# Designing a minibinder for a Halobacteriovorax protein

The target is the large polyvalent protein associated domain-containing protein from unclassified Halobacteriovorax, possibly just one domain of it.

Target sequence: MKKSFTFASHNKAPERNIDSIKFEVKKYITRERKKKLPEGTDYWDFDCKIGADESVSEKIDLKEIGKNIDNLFTEGHSGFYLEILAKAAYKSNVKETTKKK

Starting binder: SLAAVRELLSDVRNGKGYILNKIDEKEARGSKSALRLAEVLVEYLKVAESLYAQVERSGARGLKKFERQFEALMEKVFDLADEPDND

This is the structural model for those sequences.
Amino acid sequence: MKKSFTFASHNKAPERNIDSIKFEVKKYITRERKKKLPEGTDYWDFDCKIGADESVSEKIDLKEIGKNIDNLFTEGHSGFYLEILAKAAYKSNVKETTKKK
Amino acid sequence: SLAAVRELLSDVRNGKGYILNKIDEKEARGSKSALRLAEVLVEYLKVAESLYAQVERSGARGLKKFERQFEALMEKVFDLADEPDND
């Protein structure tokens, strides 16, 4: 996912829109985690970036997305850029590539 | 744990916002899915009220039942939200 969001929409309170965005993000992550892993990988990991726009976006941990959305709103930005890229990963440094749940 | 309760309550709040936005979106396009989403929202809020009462009474105990109920309701929401309305 590479997407720009706005906090205000024409006919909605920003708080409801923020709640909806947070849920849409969780929906995306949940659906990506359910996708079939490439052969030889153990789980889905994610590279995440967030910022007021793409040019100033910075890497964050997946679990910090909600907090960062809140901070960007509180700082007075009209919207934000969010990037979440799924990557197949390995559970152990010494493991061969195998599919695991 | 208290963290698990906070996370679930946050997820429930976020899901409500999502359903409301999808209702508005479908209603603006005249889709019959808007009414069905509203019916699911009524169920969603009833389950949320039961969760709130459970947390007040027993804290973090028994949350998995509610998690499963919300997952089932959100699958209905996703199906309705993803229905084509291009007719």

All structures here are predicted, and every binding outcome is inferred from them rather than measured.

## Helix 1 and the target's D19

In binder helix 1, R13 forms a salt bridge with target D19, and N14 rests against target D19, K22 and F23. Does predicted binding go down after R13K and N14L?

Result: Yes, sharply. The candidate has no reliable placement on the target. Lysine keeps the charge but has less reach, and leucine removes a polar group; either could matter.

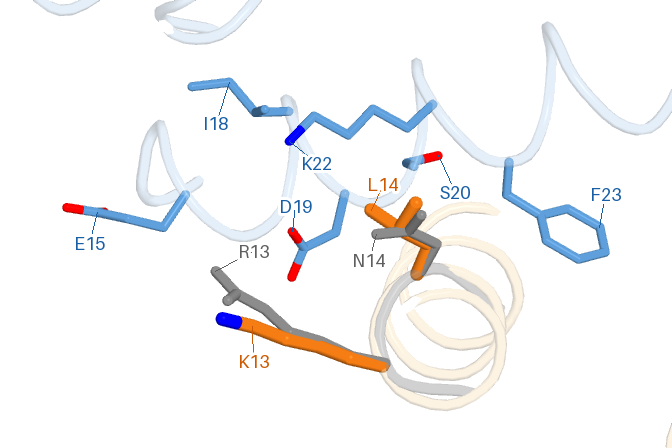
R13K and N14L overlaid on the earlier pose near target D19, K22 and F23, with old side chains gray, new ones orange and target residues blue. Throughout, dashed lines are the polar contacts of just the one model drawn; the text follows the consensus of the predictions, so the two can differ.

Binder L20, also in helix 1, lies against target R16, while R13 pairs with target D19. Are R13E and L20F together predicted to be favourable or unfavourable?

Result: Strongly unfavourable, with no convincing complex. Glutamate may repel target D19, though the bulkier phenylalanine could also contribute.

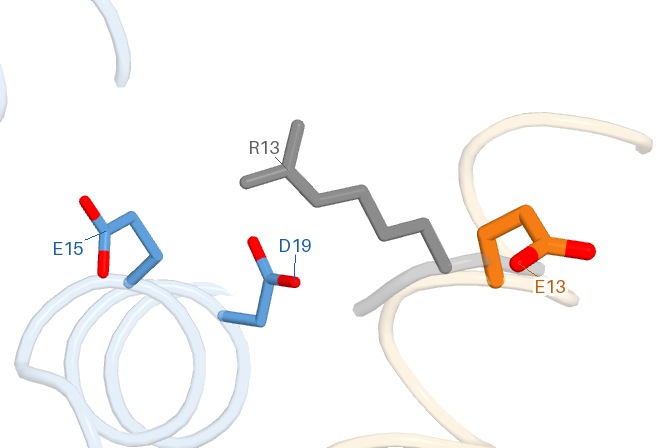
R13E with target E15 and D19.

Binder Y18 touches target F23 and E24, one helical turn from N14 and its contact with the same phenylalanine. Do N14L and Y18Q weaken or strengthen the modelled association?

Result: They weaken it greatly, leaving the binder's position uncertain. Losing an aromatic partner for target F23 is a plausible cause, but N14L also appears in an earlier losing candidate.

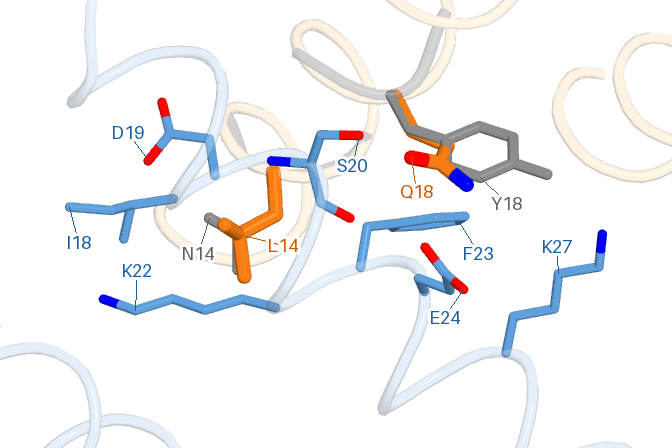
N14L and Y18Q overlaid on the earlier pose, near target D19, K22, F23 and E24.

## Helix 3 and the surface around the target's F23

Binder E75, in helix 3, has no consistent target contact, whereas R13 bridges to target D19. Up, down or flat: where does predicted binding go after R13Q and E75T?

Result: Down. The binder shifts, Q13 finds no lasting partner and T75 only grazes target R31. Binder D11 and E71 gain salt bridges to target K27 and K34, but these apparently do not offset the lost D19 pairing and N14's reduced packing.

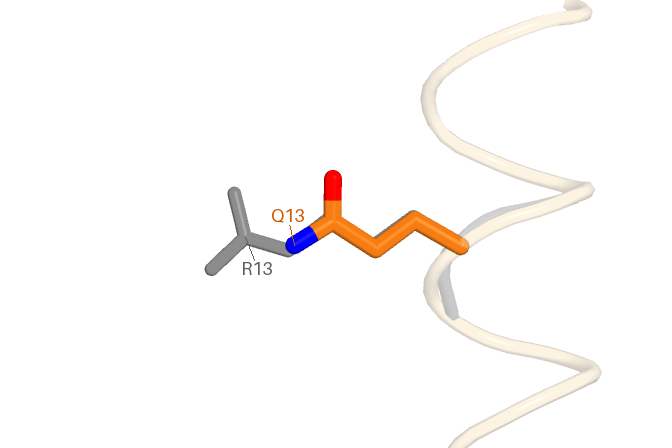
R13Q, with the old binder overlaid on the new pose and no target residue near enough to draw.

Binder M74, in helix 3, leans on target F23. What is the predicted effect of M74E on binding?

Result: Positive. E74 still touches target F23, while binder E75 gains a salt bridge to target K34 and F78 reaches target R31. An added acid probably suits this basic stretch of the target. The best design so far now carries M74E.

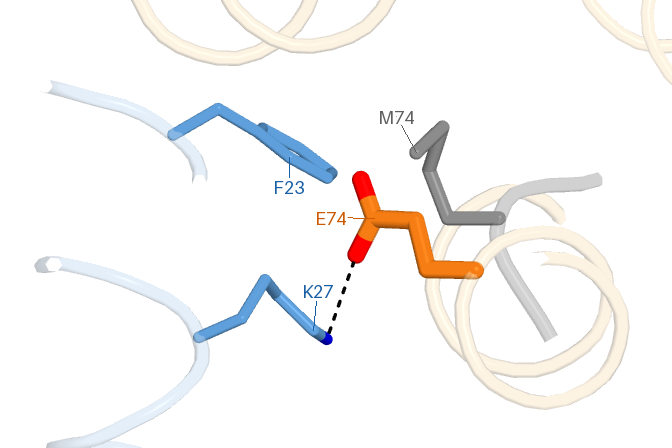
M74E with target F23 and K27.

Binder F78, further along helix 3, contacts target F23, K27 and R31, and N14 contacts target D19, K22 and F23. What happens to predicted binding with N14F and F78M?

Result: It likely goes up. Both new side chains keep the same partners, and binder E75 switches its salt bridge from target K34 to K27. The contacts alone do not reveal which substitution helps. Both join E74 in the best design so far.

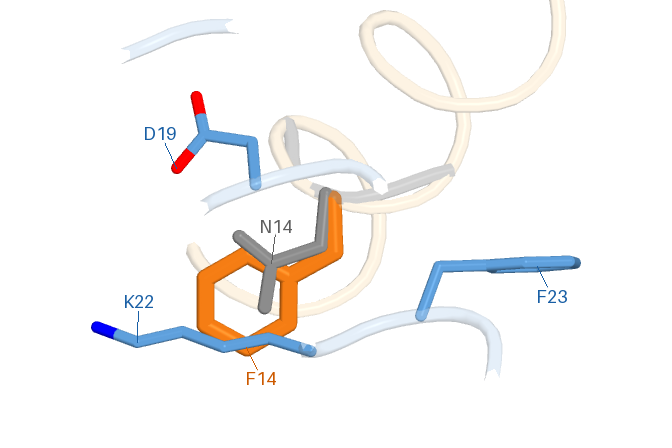
N14F with target D19, K22 and F23.

Binder Y18 now sits against target S20 and F23, and E74 both touches target F23 and forms a salt bridge with K27. Does predicted binding fall after Y18S and E74W?

Result: Yes, by a wide margin, and no dependable pose emerges. Serine removes most of the packing surface at 18, while tryptophan gives up the salt bridge and may crowd the interface.

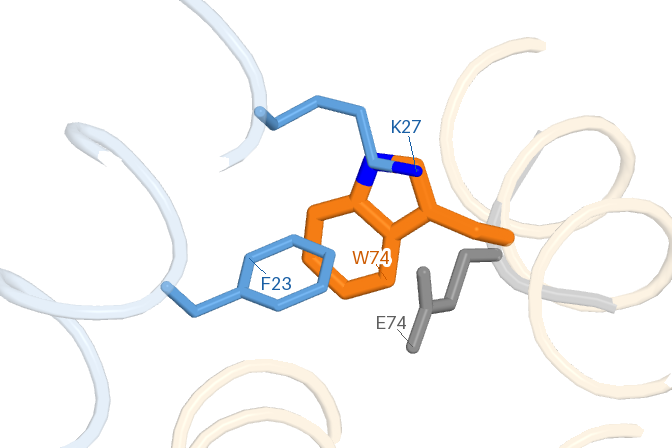
E74W overlaid on the earlier pose, beside target F23 and K27.

## Position 14 and the surrounding interface

Binder F14 lies on target D19, K22 and F23, and neighbouring G15 just brushes F23. Are F14Y and G15I expected to be favourable or unfavourable for binding?

Result: Unfavourable. Y14 keeps the same partners and I15 presses on target F23, but binder N21 loses touch with target S20. A branched side chain in place of glycine may hinder close approach, although the tyrosine could be responsible instead.

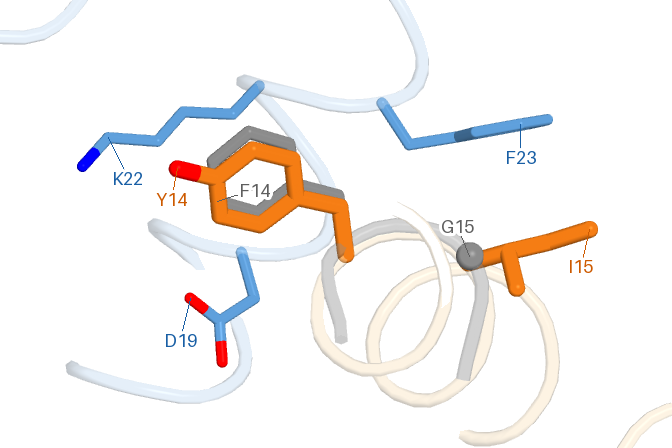
F14Y and G15I with target D19, K22 and F23.

Binder N21, in helix 1, hydrogen-bonds to target R16 and touches S20, while F14 spans target D19, K22 and F23. Do F14L and N21W weaken or strengthen the predicted association?

Result: They weaken it markedly. W21 spreads over target F5, S20, I21 and E24, but the hydrogen bond disappears and L14 retains only target F23. Binder R13 also loses target D19, and L20 loses target R16. The large ring may displace contacts worth more than those it adds.

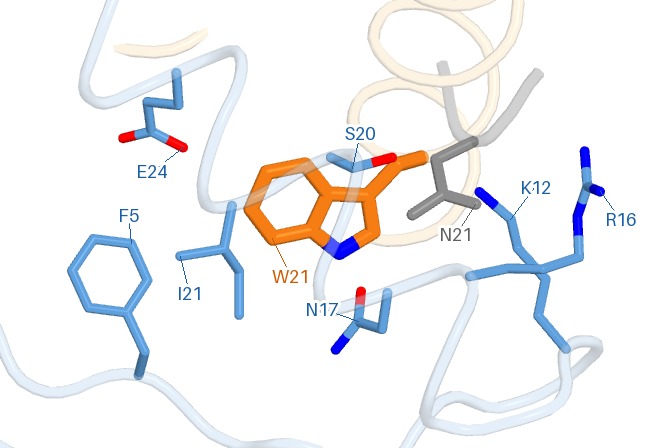
N21W among target F5, K12, R16, N17, S20, I21 and E24.

Binder F14 covers target D19, K22 and F23, and E74 engages target F23 and K27. Is predicted binding up, down or flat when F14N and E74M restore the starting residues?

Result: Down. N14 keeps the same partners, but M74 touches only target F23. Binder E75 loses its salt bridges to target K27 and R31, and M78 loses R31, suggesting that helix 3 sits less well.

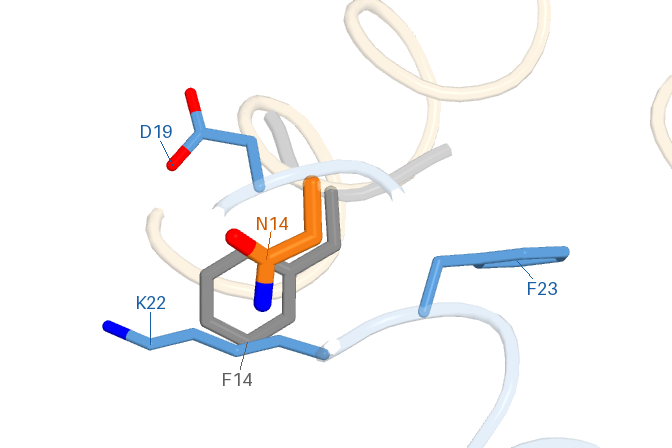
F14N with target D19, K22 and F23.

The next candidate changes only binder F14, with its contacts to target D19, K22 and F23. What is the predicted effect of F14N?

Result: Neutral. N14 touches target D19 and F23, and giving up the ring and the K22 contact appears to cost little. This points to E74M as the cause of the preceding decline, and to F78M as the source of the earlier paired gain. The best design so far keeps F14.

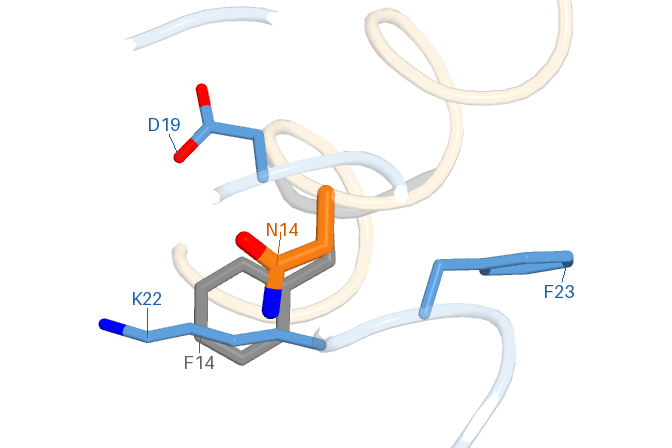
F14N on its own, beside target D19, K22 and F23.

Binder E74 still pairs with target K27 and touches F23, which F14 also contacts. What happens to predicted binding with F14N and E74I?

Result: It likely rises. I74 packs against both target F23 and K27, while N14 touches target D19 and F23. The binder shifts, bringing D11 onto target F23 and moving R13 from target D19 to R16, despite their like charges.

Since F14N alone is neutral, E74I probably supplies the gain. Glutamate and isoleucine can each engage target K27, by charge or by packing, which methionine here does not. The best design so far now has N14, I74 and M78.

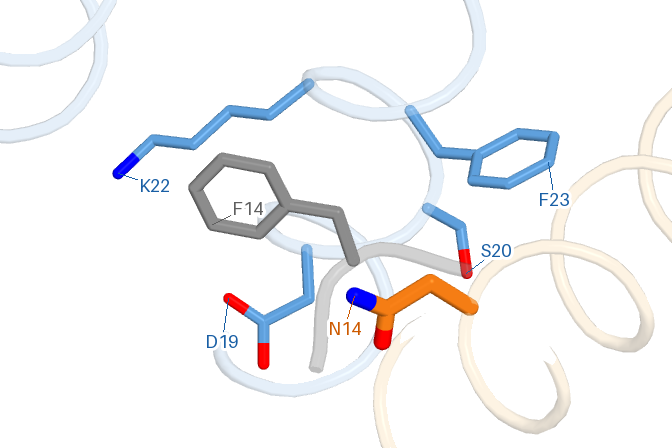
F14N with target D19, S20, K22 and F23.

Binder M78 now nestles against target K27 and R31. Does predicted binding go down after M78F?

Result: Yes, it drops. F78 keeps both partners and adds target Y28, but binder E75 loses a backbone hydrogen bond with target R31. Flexible methionine may fit between these long side chains better than a rigid ring, consistent with the earlier gain involving F78M.

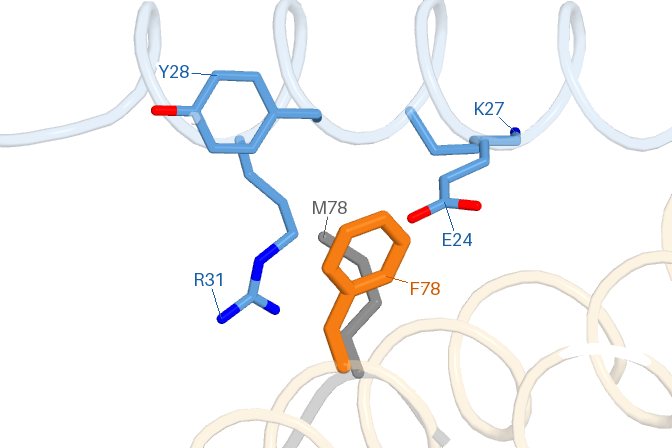
M78F with target E24, K27, Y28 and R31.

Binder N14 contacts target D19 and F23, and G15 skims F23. Are N14I and G15V predicted to be favourable or unfavourable?

Result: Very unfavourable, with no trustworthy binding arrangement. Adjacent branched residues may crowd target F23. Both candidates that enlarge G15 fare worse, although each also changes position 14.

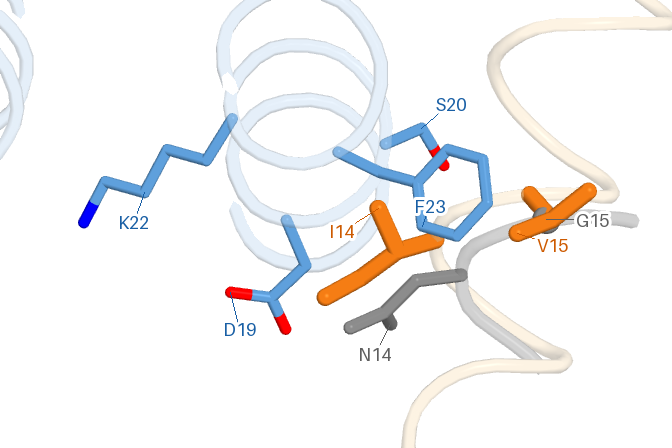
N14I and G15V overlaid on the earlier pose, near target D19, S20, K22 and F23.

## The outer contacts of helices 1 and 3

Binder E25, in helix 1, forms a salt bridge with K3 on a target strand and also lies near the like-charged target E24. Does E25K weaken or strengthen the modelled association?

Result: It weakens it severely. K25 has no stable partner, and the binder slides so that D11 leaves target F23 and R13 returns to target D19. This single substitution suggests that pairing with target K3 helps hold the pose and outweighs any repulsion from E24.

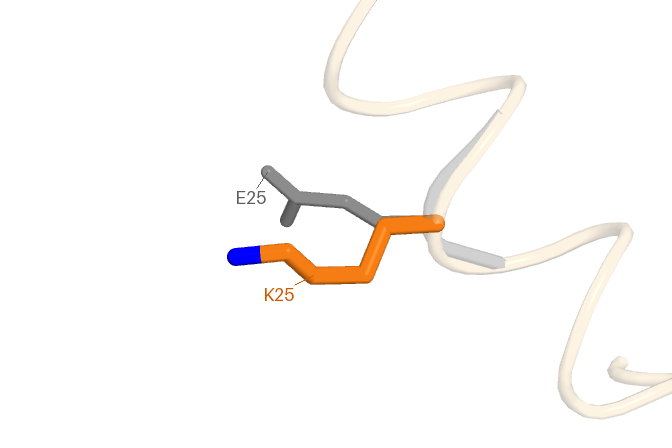
E25K, with the old binder overlaid on the new pose and no target residue within drawing range.

Binder I74 packs against target F23 and K27, while E25 pairs with target K3. Up, down or flat: what is predicted for binding after E25Q and I74K?

Result: Far down, again with a shifted pose. Q25 holds no steady contact, and K74 keeps target F23 but loses K27 and approaches the like-charged K26. Both the missing salt bridge and the added repulsion are plausible causes.

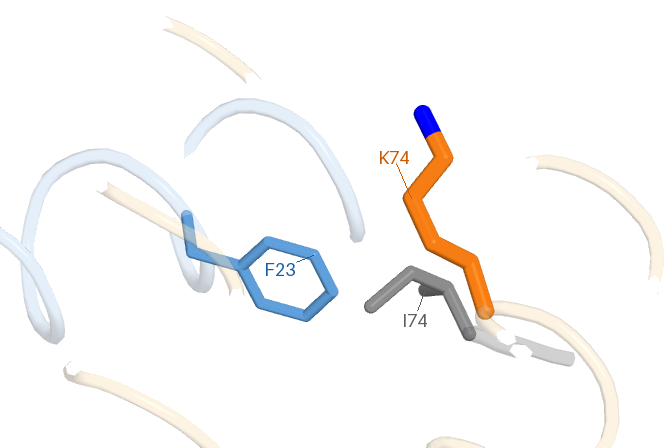
I74K beside target F23, with the old binder overlaid on the new pose.

Binder L20 now touches N11 in a target loop, and M78 lies along target K27 and R31. What is the predicted effect of L20Y and M78Y on binding?

Result: Negative, and strongly so. The binder moves, with Y20 meeting target R16 and Y78 touching target F23 and K27 but missing R31. The outcome fits a preference against rings at 78, though Y20 may share the cost.

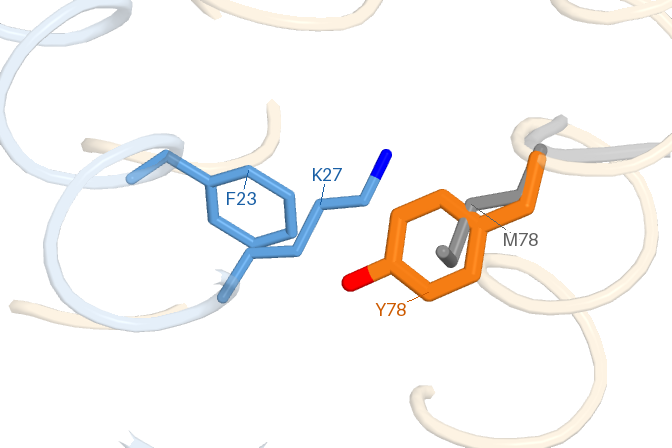
M78Y with target F23 and K27, the old binder overlaid on the new pose.

Binder N14 rests on target D19 and F23. What happens to predicted binding with N14S?

Result: It likely stays put. S14 retains both contacts and adds a backbone hydrogen bond with target S20, without a clear benefit. This position seems to tolerate a smaller polar side chain, and N14 is kept.

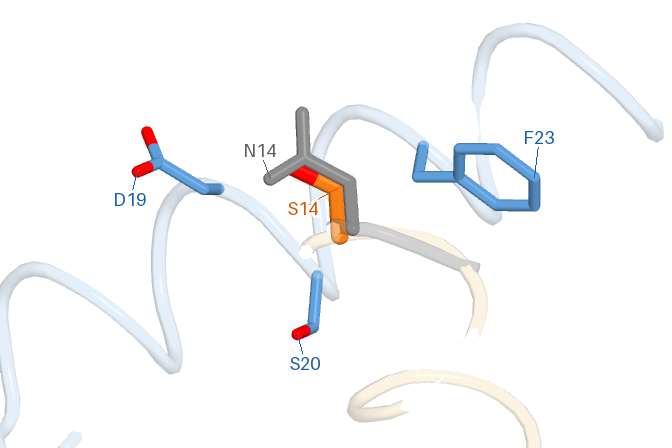
N14S with target D19, S20 and F23.

## What the target wants from a binder

The best design overall comes from the F14N and E74I candidate. It differs from the start only by M74I and F78M, yet its predicted binding is far better and its interface is modelled with confidence.

Final binder: SLAAVRELLSDVRNGKGYILNKIDEKEARGSKSALRLAEVLVEYLKVAESLYAQVERSGARGLKKFERQFEALIEKVMDLADEPDND

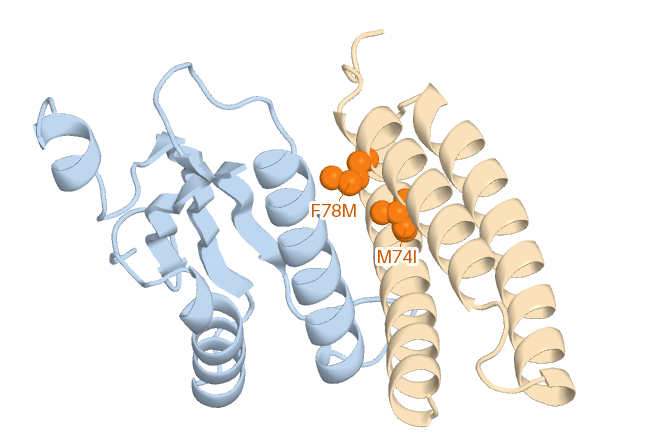
The whole final complex, with the target pale blue, the binder pale orange and side chains that differ from the start as orange spheres.

The predictions favour close packing around target F23, K27 and R31. At binder position 74, isoleucine does best, followed by glutamate and then methionine. At 78, methionine is preferred to phenylalanine. Binder D11, N14 and Y18 also surround target F23. Position 14 tolerates asparagine, serine or phenylalanine, although every candidate with leucine or isoleucine there fares badly.

Acidic binder residues complement the target's basic surface. E25, paired with target K3, has the most direct support. In the final model, binder D11 also pairs with target K26, E71 with K34, and E75, D79 and D82 with R31. Binder N21 hydrogen-bonds to target K12 and N17, and D24 to target H10.

The predictions argue most clearly against a positive charge at 25 and an aromatic ring at 78. More tentatively, because the evidence comes from paired substitutions, they favour keeping binder R13, G15, Y18, L20 and N21, and avoiding lysine or tryptophan at 74. Extra contacts from a larger side chain are no guarantee of better predicted binding.